Substitutions in a nanobody designed against a VapC family toxin

The target was a type II toxin-antitoxin system VapC family toxin from Candidatus Accumulibacter.

Target sequence: MTTVLVDSCVIIDLLAAESDWYEWAMATISALSESRALAINQIIYAEIAAVYDTPADLELALAPFEFIRLSLPWEAAFLSGTAYRIYRQRGGHRRSPLPDFYIGAHAMTAGMALLTRDETRYRGYFPRLRLITPTTE

Starting nanobody, numbered sequentially along the chain: QVQLQESGGGLVQAGGSLRLSCAASGTLISKYFMGWYRQAPGKQREWVAGISINGRTFYADFVKGRFTISRDNAKNTVFLQMNSLKPEDTAVYYCNRPHLSRFGGGVPWGKGTQVTVSS

This is the structural model for those sequences.
Amino acid sequence: MTTVLVDSCVIIDLLAAESDWYEWAMATISALSESRALAINQIIYAEIAAVYDTPADLELALAPFEFIRLSLPWEAAFLSGTAYRIYRQRGGHRRSPLPDFYIGAHAMTAGMALLTRDETRYRGYFPRLRLITPTTE
Amino acid sequence: QVQLQESGGGLVQAGGSLRLSCAASGTLISKYFMGWYRQAPGKQREWVAGISINGRTFYADFVKGRFTISRDNAKNTVFLQMNSLKPEDTAVYYCNRPHLSRFGGGVPWGKGTQVTVSS
Repeated sequence: MTTVLVDSCVIIDLLAAESDWYEWAMATISALSESRALAINQIIYAEIAAVYDTPADLELALAPFEFIRLSLPWEAAFLSGTAYRIYRQRGGHRRSPLPDFYIGAHAMTAGMALLTRDETRYRGYFPRLRLITPTTE
Repeated sequence: QVQLQESGGGLVQAGGSLRLSCAASGTLISKYFMGWYRQAPGKQREWVAGISINGRTFYADFVKGRFTISRDNAKNTVFLQMNSLKPEDTAVYYCNRPHLSRFGGGVPWGKGTQVTVSS
């Protein structure tokens, strides 16, 4: 059974009941959790952490969803650097790889689908990555 | 204005049972992941059990097999059936939903309901 990596934007939608995407995120997470393992990594955790005051508050919010916590593999880190090189060749100006490169590379190298709202951000660098988005069925 | 009222706590001997209720107003619990949480004196609040919008239930390891979460959408109420109670279960119990701390959308914690399990 394939594990699904859950992007931070989806988790933020789950936690912000007034998000336009709350109902989609909640329904999707609930349905996937019936048959799939749901995972996050440190990059995703860090992005969510930006909106919490303490680790204890964040852990309390995440506990009900039972996300598996995965470490970023070295192979994914290398692929993230490759995506960054392509980003720079396309005229990008950021001085380090974007969080999306780490997240997309992790999903690719570990054979996971990625649950996200930001389809365009990932397809440009990971065209074979399986995405679960509001527009896919 | 969202309000959550917990009830059903009390003093019970180890091995006993209690049924907690959480009546909600100002929101429909059917639209949210709802949870029970607890806080013992001097400890951090911890998640106990949850129920998703499609009715799937989730439990912290320390209560699996002993507690059952349920809800009645028509009564807008969430329940926690607690069996085989242990002194370690002594705490104030709260219901709520997961939320961001910085961006709003959270529901204020209610007063909770005290559960005391004597040995």

Every structure and binding outcome described here was predicted by computation, and none was measured.

The first mutant carried S52F in CDR2, where the serine only grazed target S30. It was predicted to strengthen binding greatly and became the parent sequence. F52 lay against target M26, I29, S30 and F65, probably filling a largely hydrophobic patch that serine had left uncovered. Nearby, binder F33, R56 and S101 gained hydrogen bonds, while N54 lost its bond to target E34.

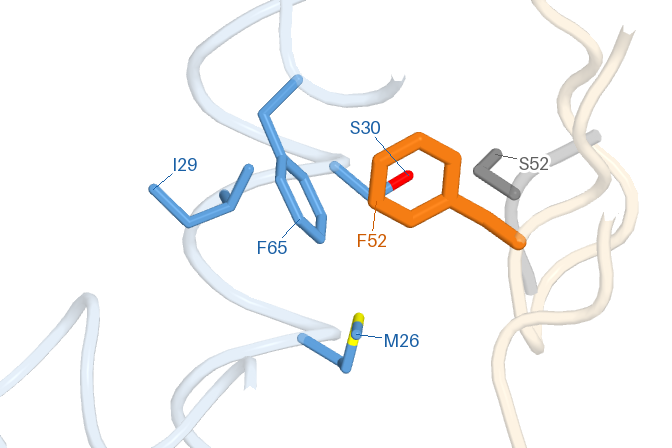
S52F beside target M26, I29, S30 and F65, with the old side chain gray, the new one orange and target residues blue. The close-ups each come from a single predicted structure, whose polar contacts are dashed; a bond that most other predictions lack is treated as absent in the text.

In Y32E+S101P, the CDR1 tyrosine had rested on target A17 and Y22, while the CDR3 serine had touched target Y52 and hydrogen-bonded to the backbone of V51 and D53. The mutant came out behind in the prediction and was dropped. E32 scarcely reached the tyrosine's partners, and P101 kept only the Y52 contact. Either the lost aromatic surface or proline's inability to donate hydrogen bonds could have been responsible.

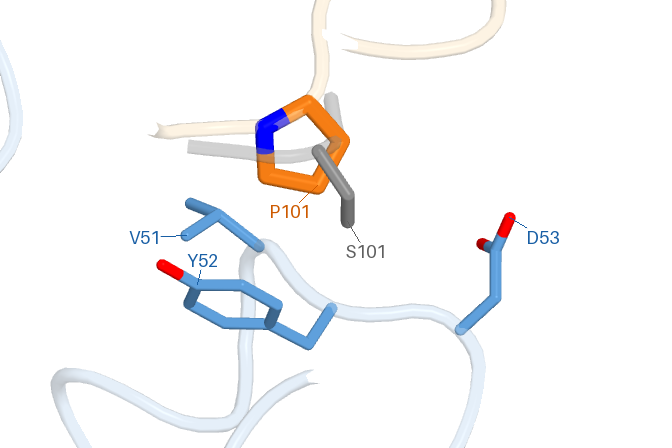
S101P with target V51, Y52 and D53.

H99S replaced a CDR3 histidine whose backbone hydrogen-bonded to target Y52. The substitution was expected to enhance affinity and joined the parent sequence. S99 made the same bond, so the contacts did not explain the gain, although a smaller residue may have fitted the loop more easily.

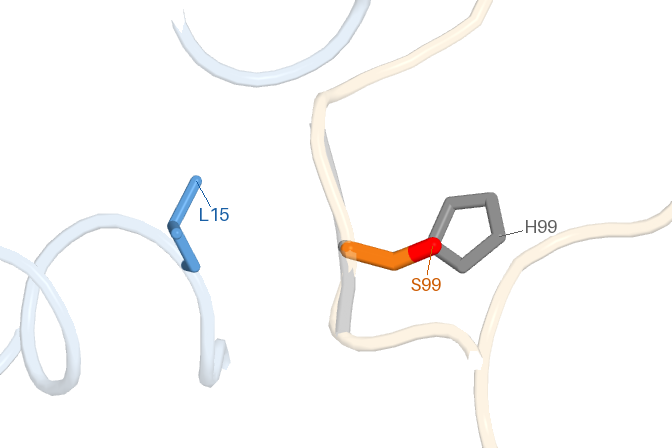
H99S with target L15.

F58V+R102G altered CDR2 and CDR3 together. F58 had lightly touched target S33, P64 and E66, whereas R102 had lain along target V51, Y52 and D53, with a backbone hydrogen bond to V51 and a salt bridge to D53. The pair came out ahead in the prediction, and both substitutions were carried forward. V58 only brushed P64, and G102 only brushed V51 and D53. The salt bridge was evidently dispensable, but the contacts did not account for the improvement, and neither substitution could be credited alone.

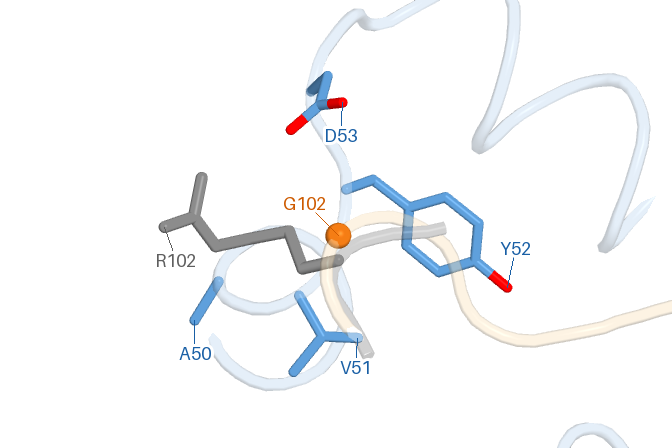
R102G with target A50, V51, Y52 and D53.

Y59G removed a CDR2 tyrosine in marginal contact with target E66. Predicted binding was essentially unchanged, and the parent sequence was retained. The glycine was just as peripheral, suggesting that the ring had contributed little to the interface.

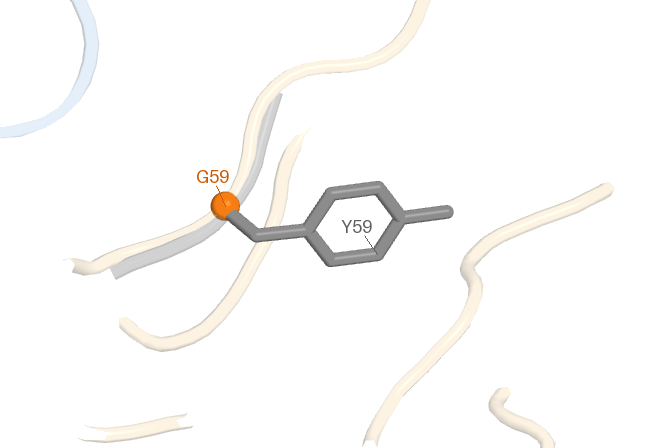
Y59G, with no target residue close enough to be drawn.

Y32T changed the CDR1 tyrosine lying against target A17 and Y22. This mutant came out level in the prediction and was not adopted. T32 still met Y22, while binder I53 gained contact with target E23 and binder L100 with target I12. An aromatic ring therefore seemed unnecessary at position 32.

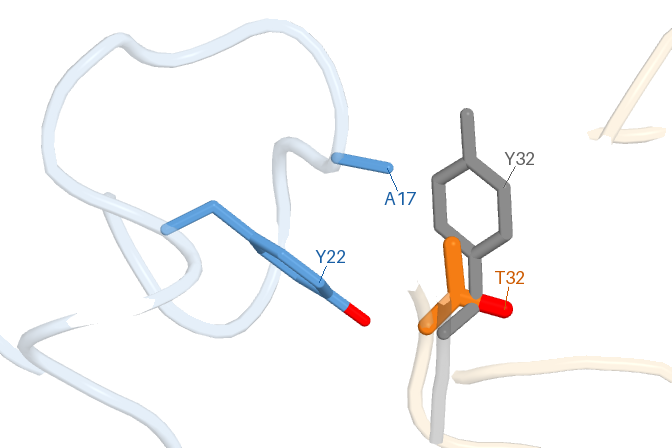
Y32T with target A17 and Y22.

F103S exchanged a CDR3 phenylalanine that leaned on target V51. No appreciable change in affinity was expected, and the parent sequence stood. S103 had no stable partner, and binder S101 lost contact with target Y52, while binder F52 gained target I29. The contact between the ring and V51 appeared to matter little.

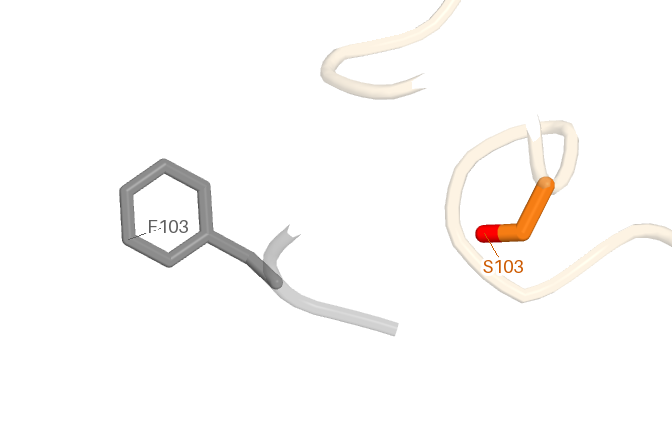
F103S, with the old binder overlaid on the new pose and no target residue near enough to be drawn.

L100E was made in CDR3, where the leucine nestled against target L15 and A16 and formed a backbone-to-backbone hydrogen bond with L15. It was predicted to weaken binding and was discarded. E100 lost these interactions and sat beside target E18 instead. Exchanging a hydrophobic contact for neighboring negative charges was the likely cost.

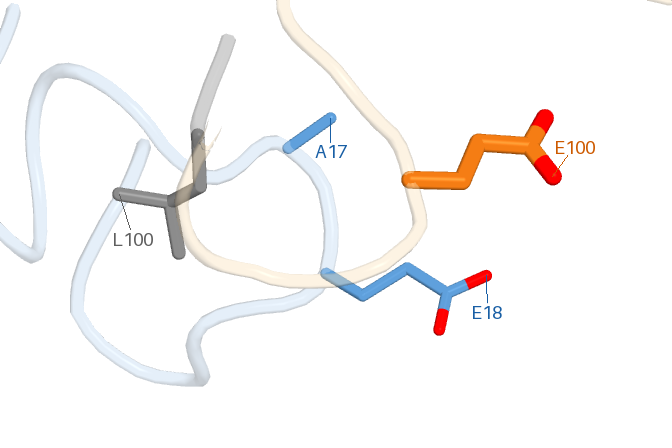
L100E with target A17 and E18, the old binder overlaid on the new pose.

In R56P+F103L, the CDR2 arginine had hydrogen-bonded to target S33 and the backbone of S30 and had lain against E34, while F103 had contacted target V51. The prediction placed the mutant about even with the parent sequence, which was kept. P56 only skimmed S30, L103 had no lasting contact, and binder F52 picked up target I29. The arginine's hydrogen bonds were apparently not essential in this combination.

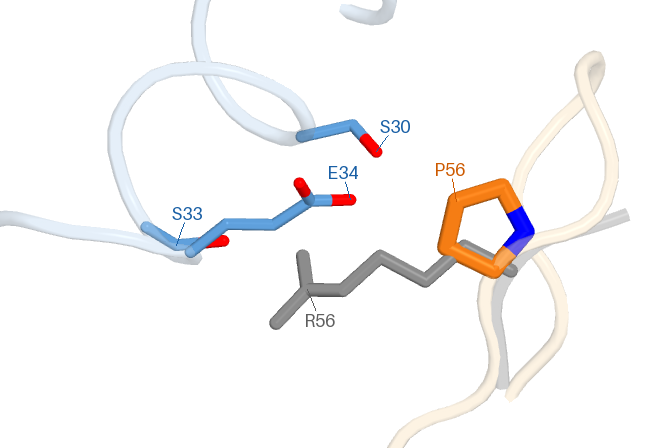
R56P with target S30, S33 and E34.

F33I+L100R replaced two hydrophobic residues. F33, in CDR1, had covered target M26 and P64 and hydrogen-bonded through its backbone to Y22, and L100 had engaged target L15 and A16. The combination was expected to reduce affinity and was set aside. I33 touched M26 and F65 but lacked the Y22 bond. R100 kept its backbone bond to L15, but its side chain moved to target V51. Binder F52 also lost target M26, so disturbed hydrophobic contacts at either site could have contributed.

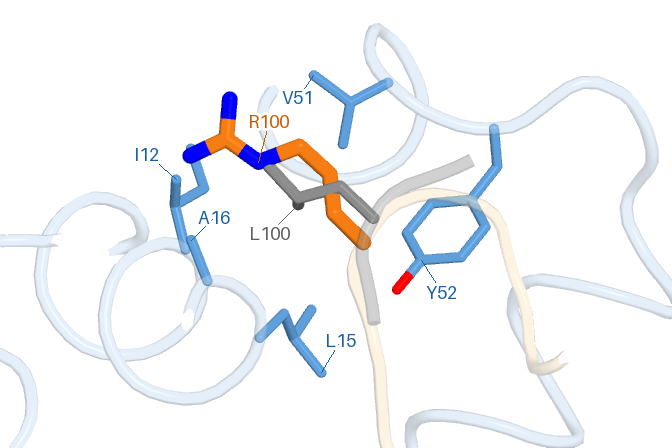
L100R with target I12, L15, A16, V51 and Y52.

V58T altered the CDR2 valine at the fringe of target P64. It was predicted to leave binding much as it was and was not carried forward. The new hydroxyl hydrogen-bonded to target E66, which framework W47 now also touched. A bond at this edge may have done little more than replace bonds to water.

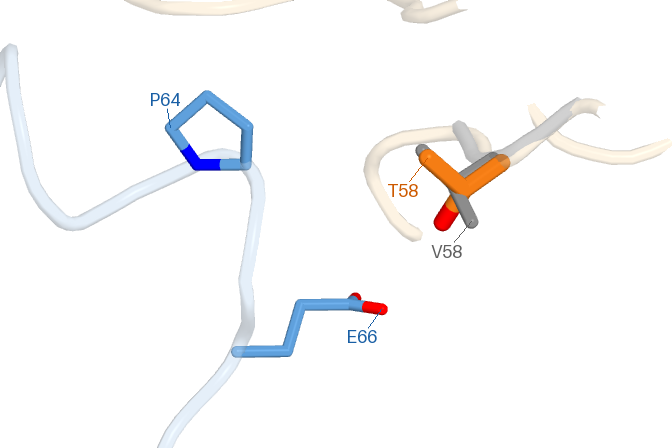
V58T with target P64 and E66.

In F52D+S99W, the CDR2 phenylalanine had rested against target M26 and S30, and the backbone of the CDR3 serine had bonded to target Y52. The mutant came out far behind in the prediction and was rejected. D52 still met M26 and hydrogen-bonded to S30, while W99 kept the backbone bond and reached target L60. A charge on the hydrophobic patch and crowding by tryptophan were both plausible causes, each consistent with the earlier results at these positions, but their effects were not separated.

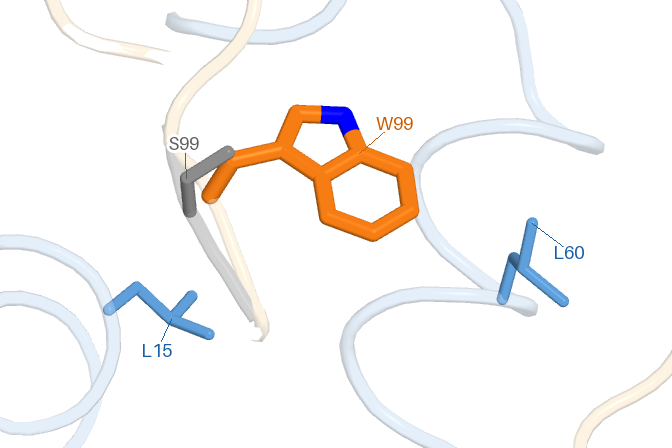
S99W with target L15 and L60.

F33V replaced the CDR1 ring that contacted target M26 and P64, at the residue whose backbone bonded to Y22. Binding was predicted to weaken, so the parent sequence remained. V33 touched M26 and F65, but lost P64 and the Y22 bond. Binder F52 lost target M26 and binder I53 lost target Y22, and new hydrogen bonds from binder K31 and N54 did not compensate. The ring probably helped to seat the neighboring CDR2 residues.

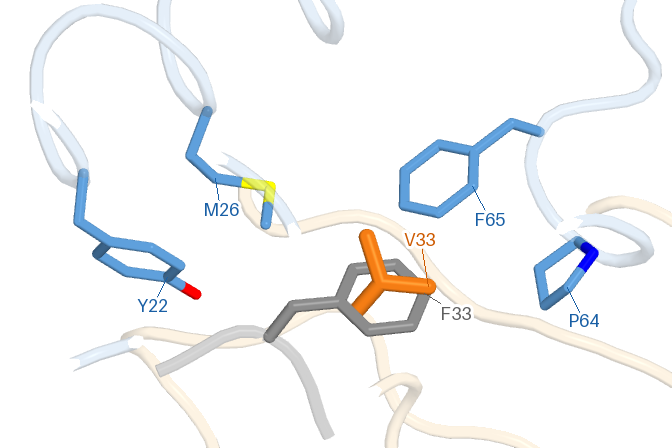
F33V with target Y22, M26, P64 and F65.

S101K lengthened the CDR3 residue lying against target Y52. The substitution was neutral in the prediction and was not kept. K101 made only glancing contact with target V51 and Y52 and formed no salt bridge, which may explain why the added charge brought nothing.

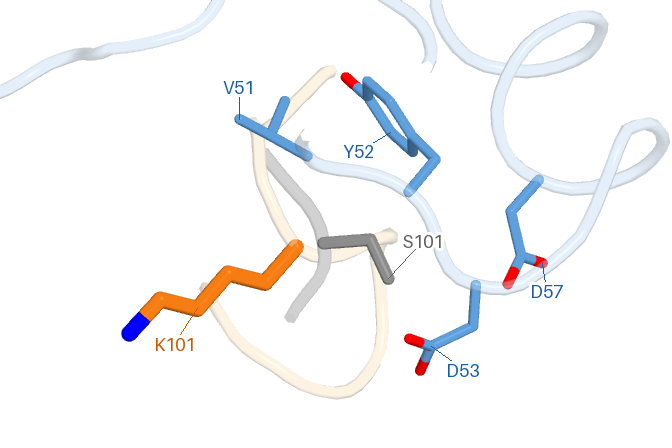
S101K with target V51, Y52, D53 and D57.

F103L on its own replaced the CDR3 ring beside target V51. Expected affinity stayed about the same, as did the parent sequence. Like serine, leucine found no consistent partner, supporting the inference that position 103 carried little of the interface.

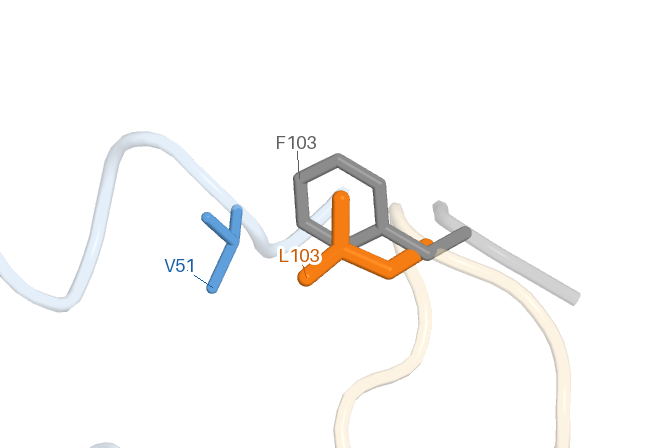
F103L with target V51.

F33L put leucine in place of the phenylalanine that engaged target Y22, M26 and P64. It was expected to reduce affinity and was not retained. L33 reached M26, P64 and F65, yet its backbone bond to Y22 was absent. As with isoleucine and valine, binder I53 lost target Y22 and binder R56 lost its bond to the target S30 backbone. Hydrophobicity alone thus seemed insufficient without the size and flat shape of the ring.

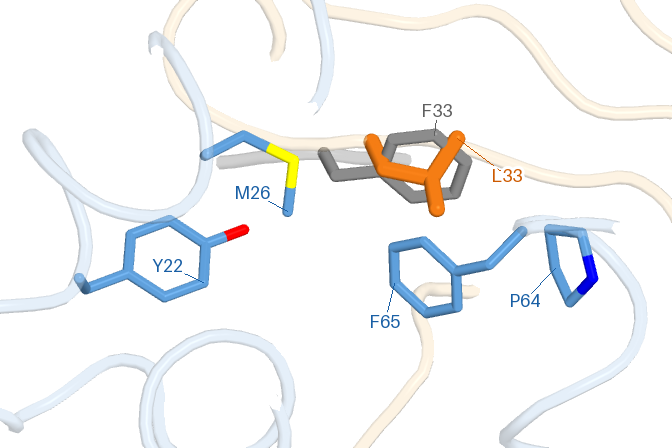
F33L with target Y22, M26, P64 and F65.

The best design overall carried S52F+F58V+H99S+R102G. It came out far ahead of the starting nanobody in the prediction, and its interface was modelled with confidence.

Final sequence: QVQLQESGGGLVQAGGSLRLSCAASGTLISKYFMGWYRQAPGKQREWVAGIFINGRTVYADFVKGRFTISRDNAKNTVFLQMNSLKPEDTAVYYCNRPSLSGFGGGVPWGKGTQVTVSS

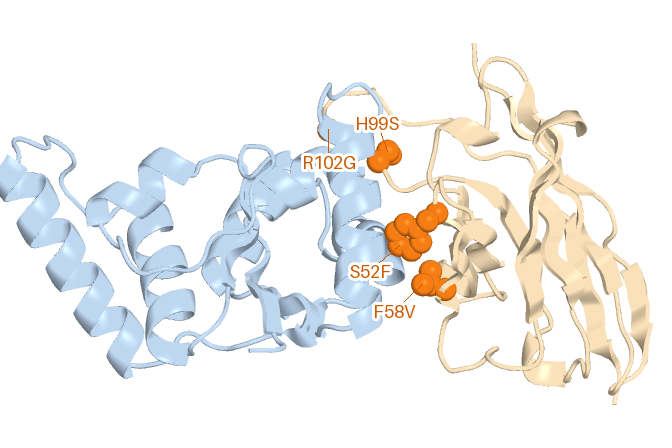
The whole final complex, with the target pale blue, the binder pale orange and the side chains that differ from the start as orange spheres.

The predictions favored a binder that covered the target's hydrophobic helical surface around M26, P64 and F65 with aromatic rings at positions 33 and 52. They also favored leucine at 100, against target L15 and A16, and a small serine at 99, with both backbones hydrogen-bonded to the target. Binder I53, P98 and framework Y37, R45, W47 and W109 completed the modelled interface but were never varied. Valine at 58 and glycine at 102 were favored as a pair, while positions 32, 56, 59, 101 and 103 each tolerated at least one very different side chain. The changes to avoid, by these predictions, were aliphatic residues at 33 and a negative charge at 100, along with the combinations Y32E+S101P, F33I+L100R and especially F52D+S99W.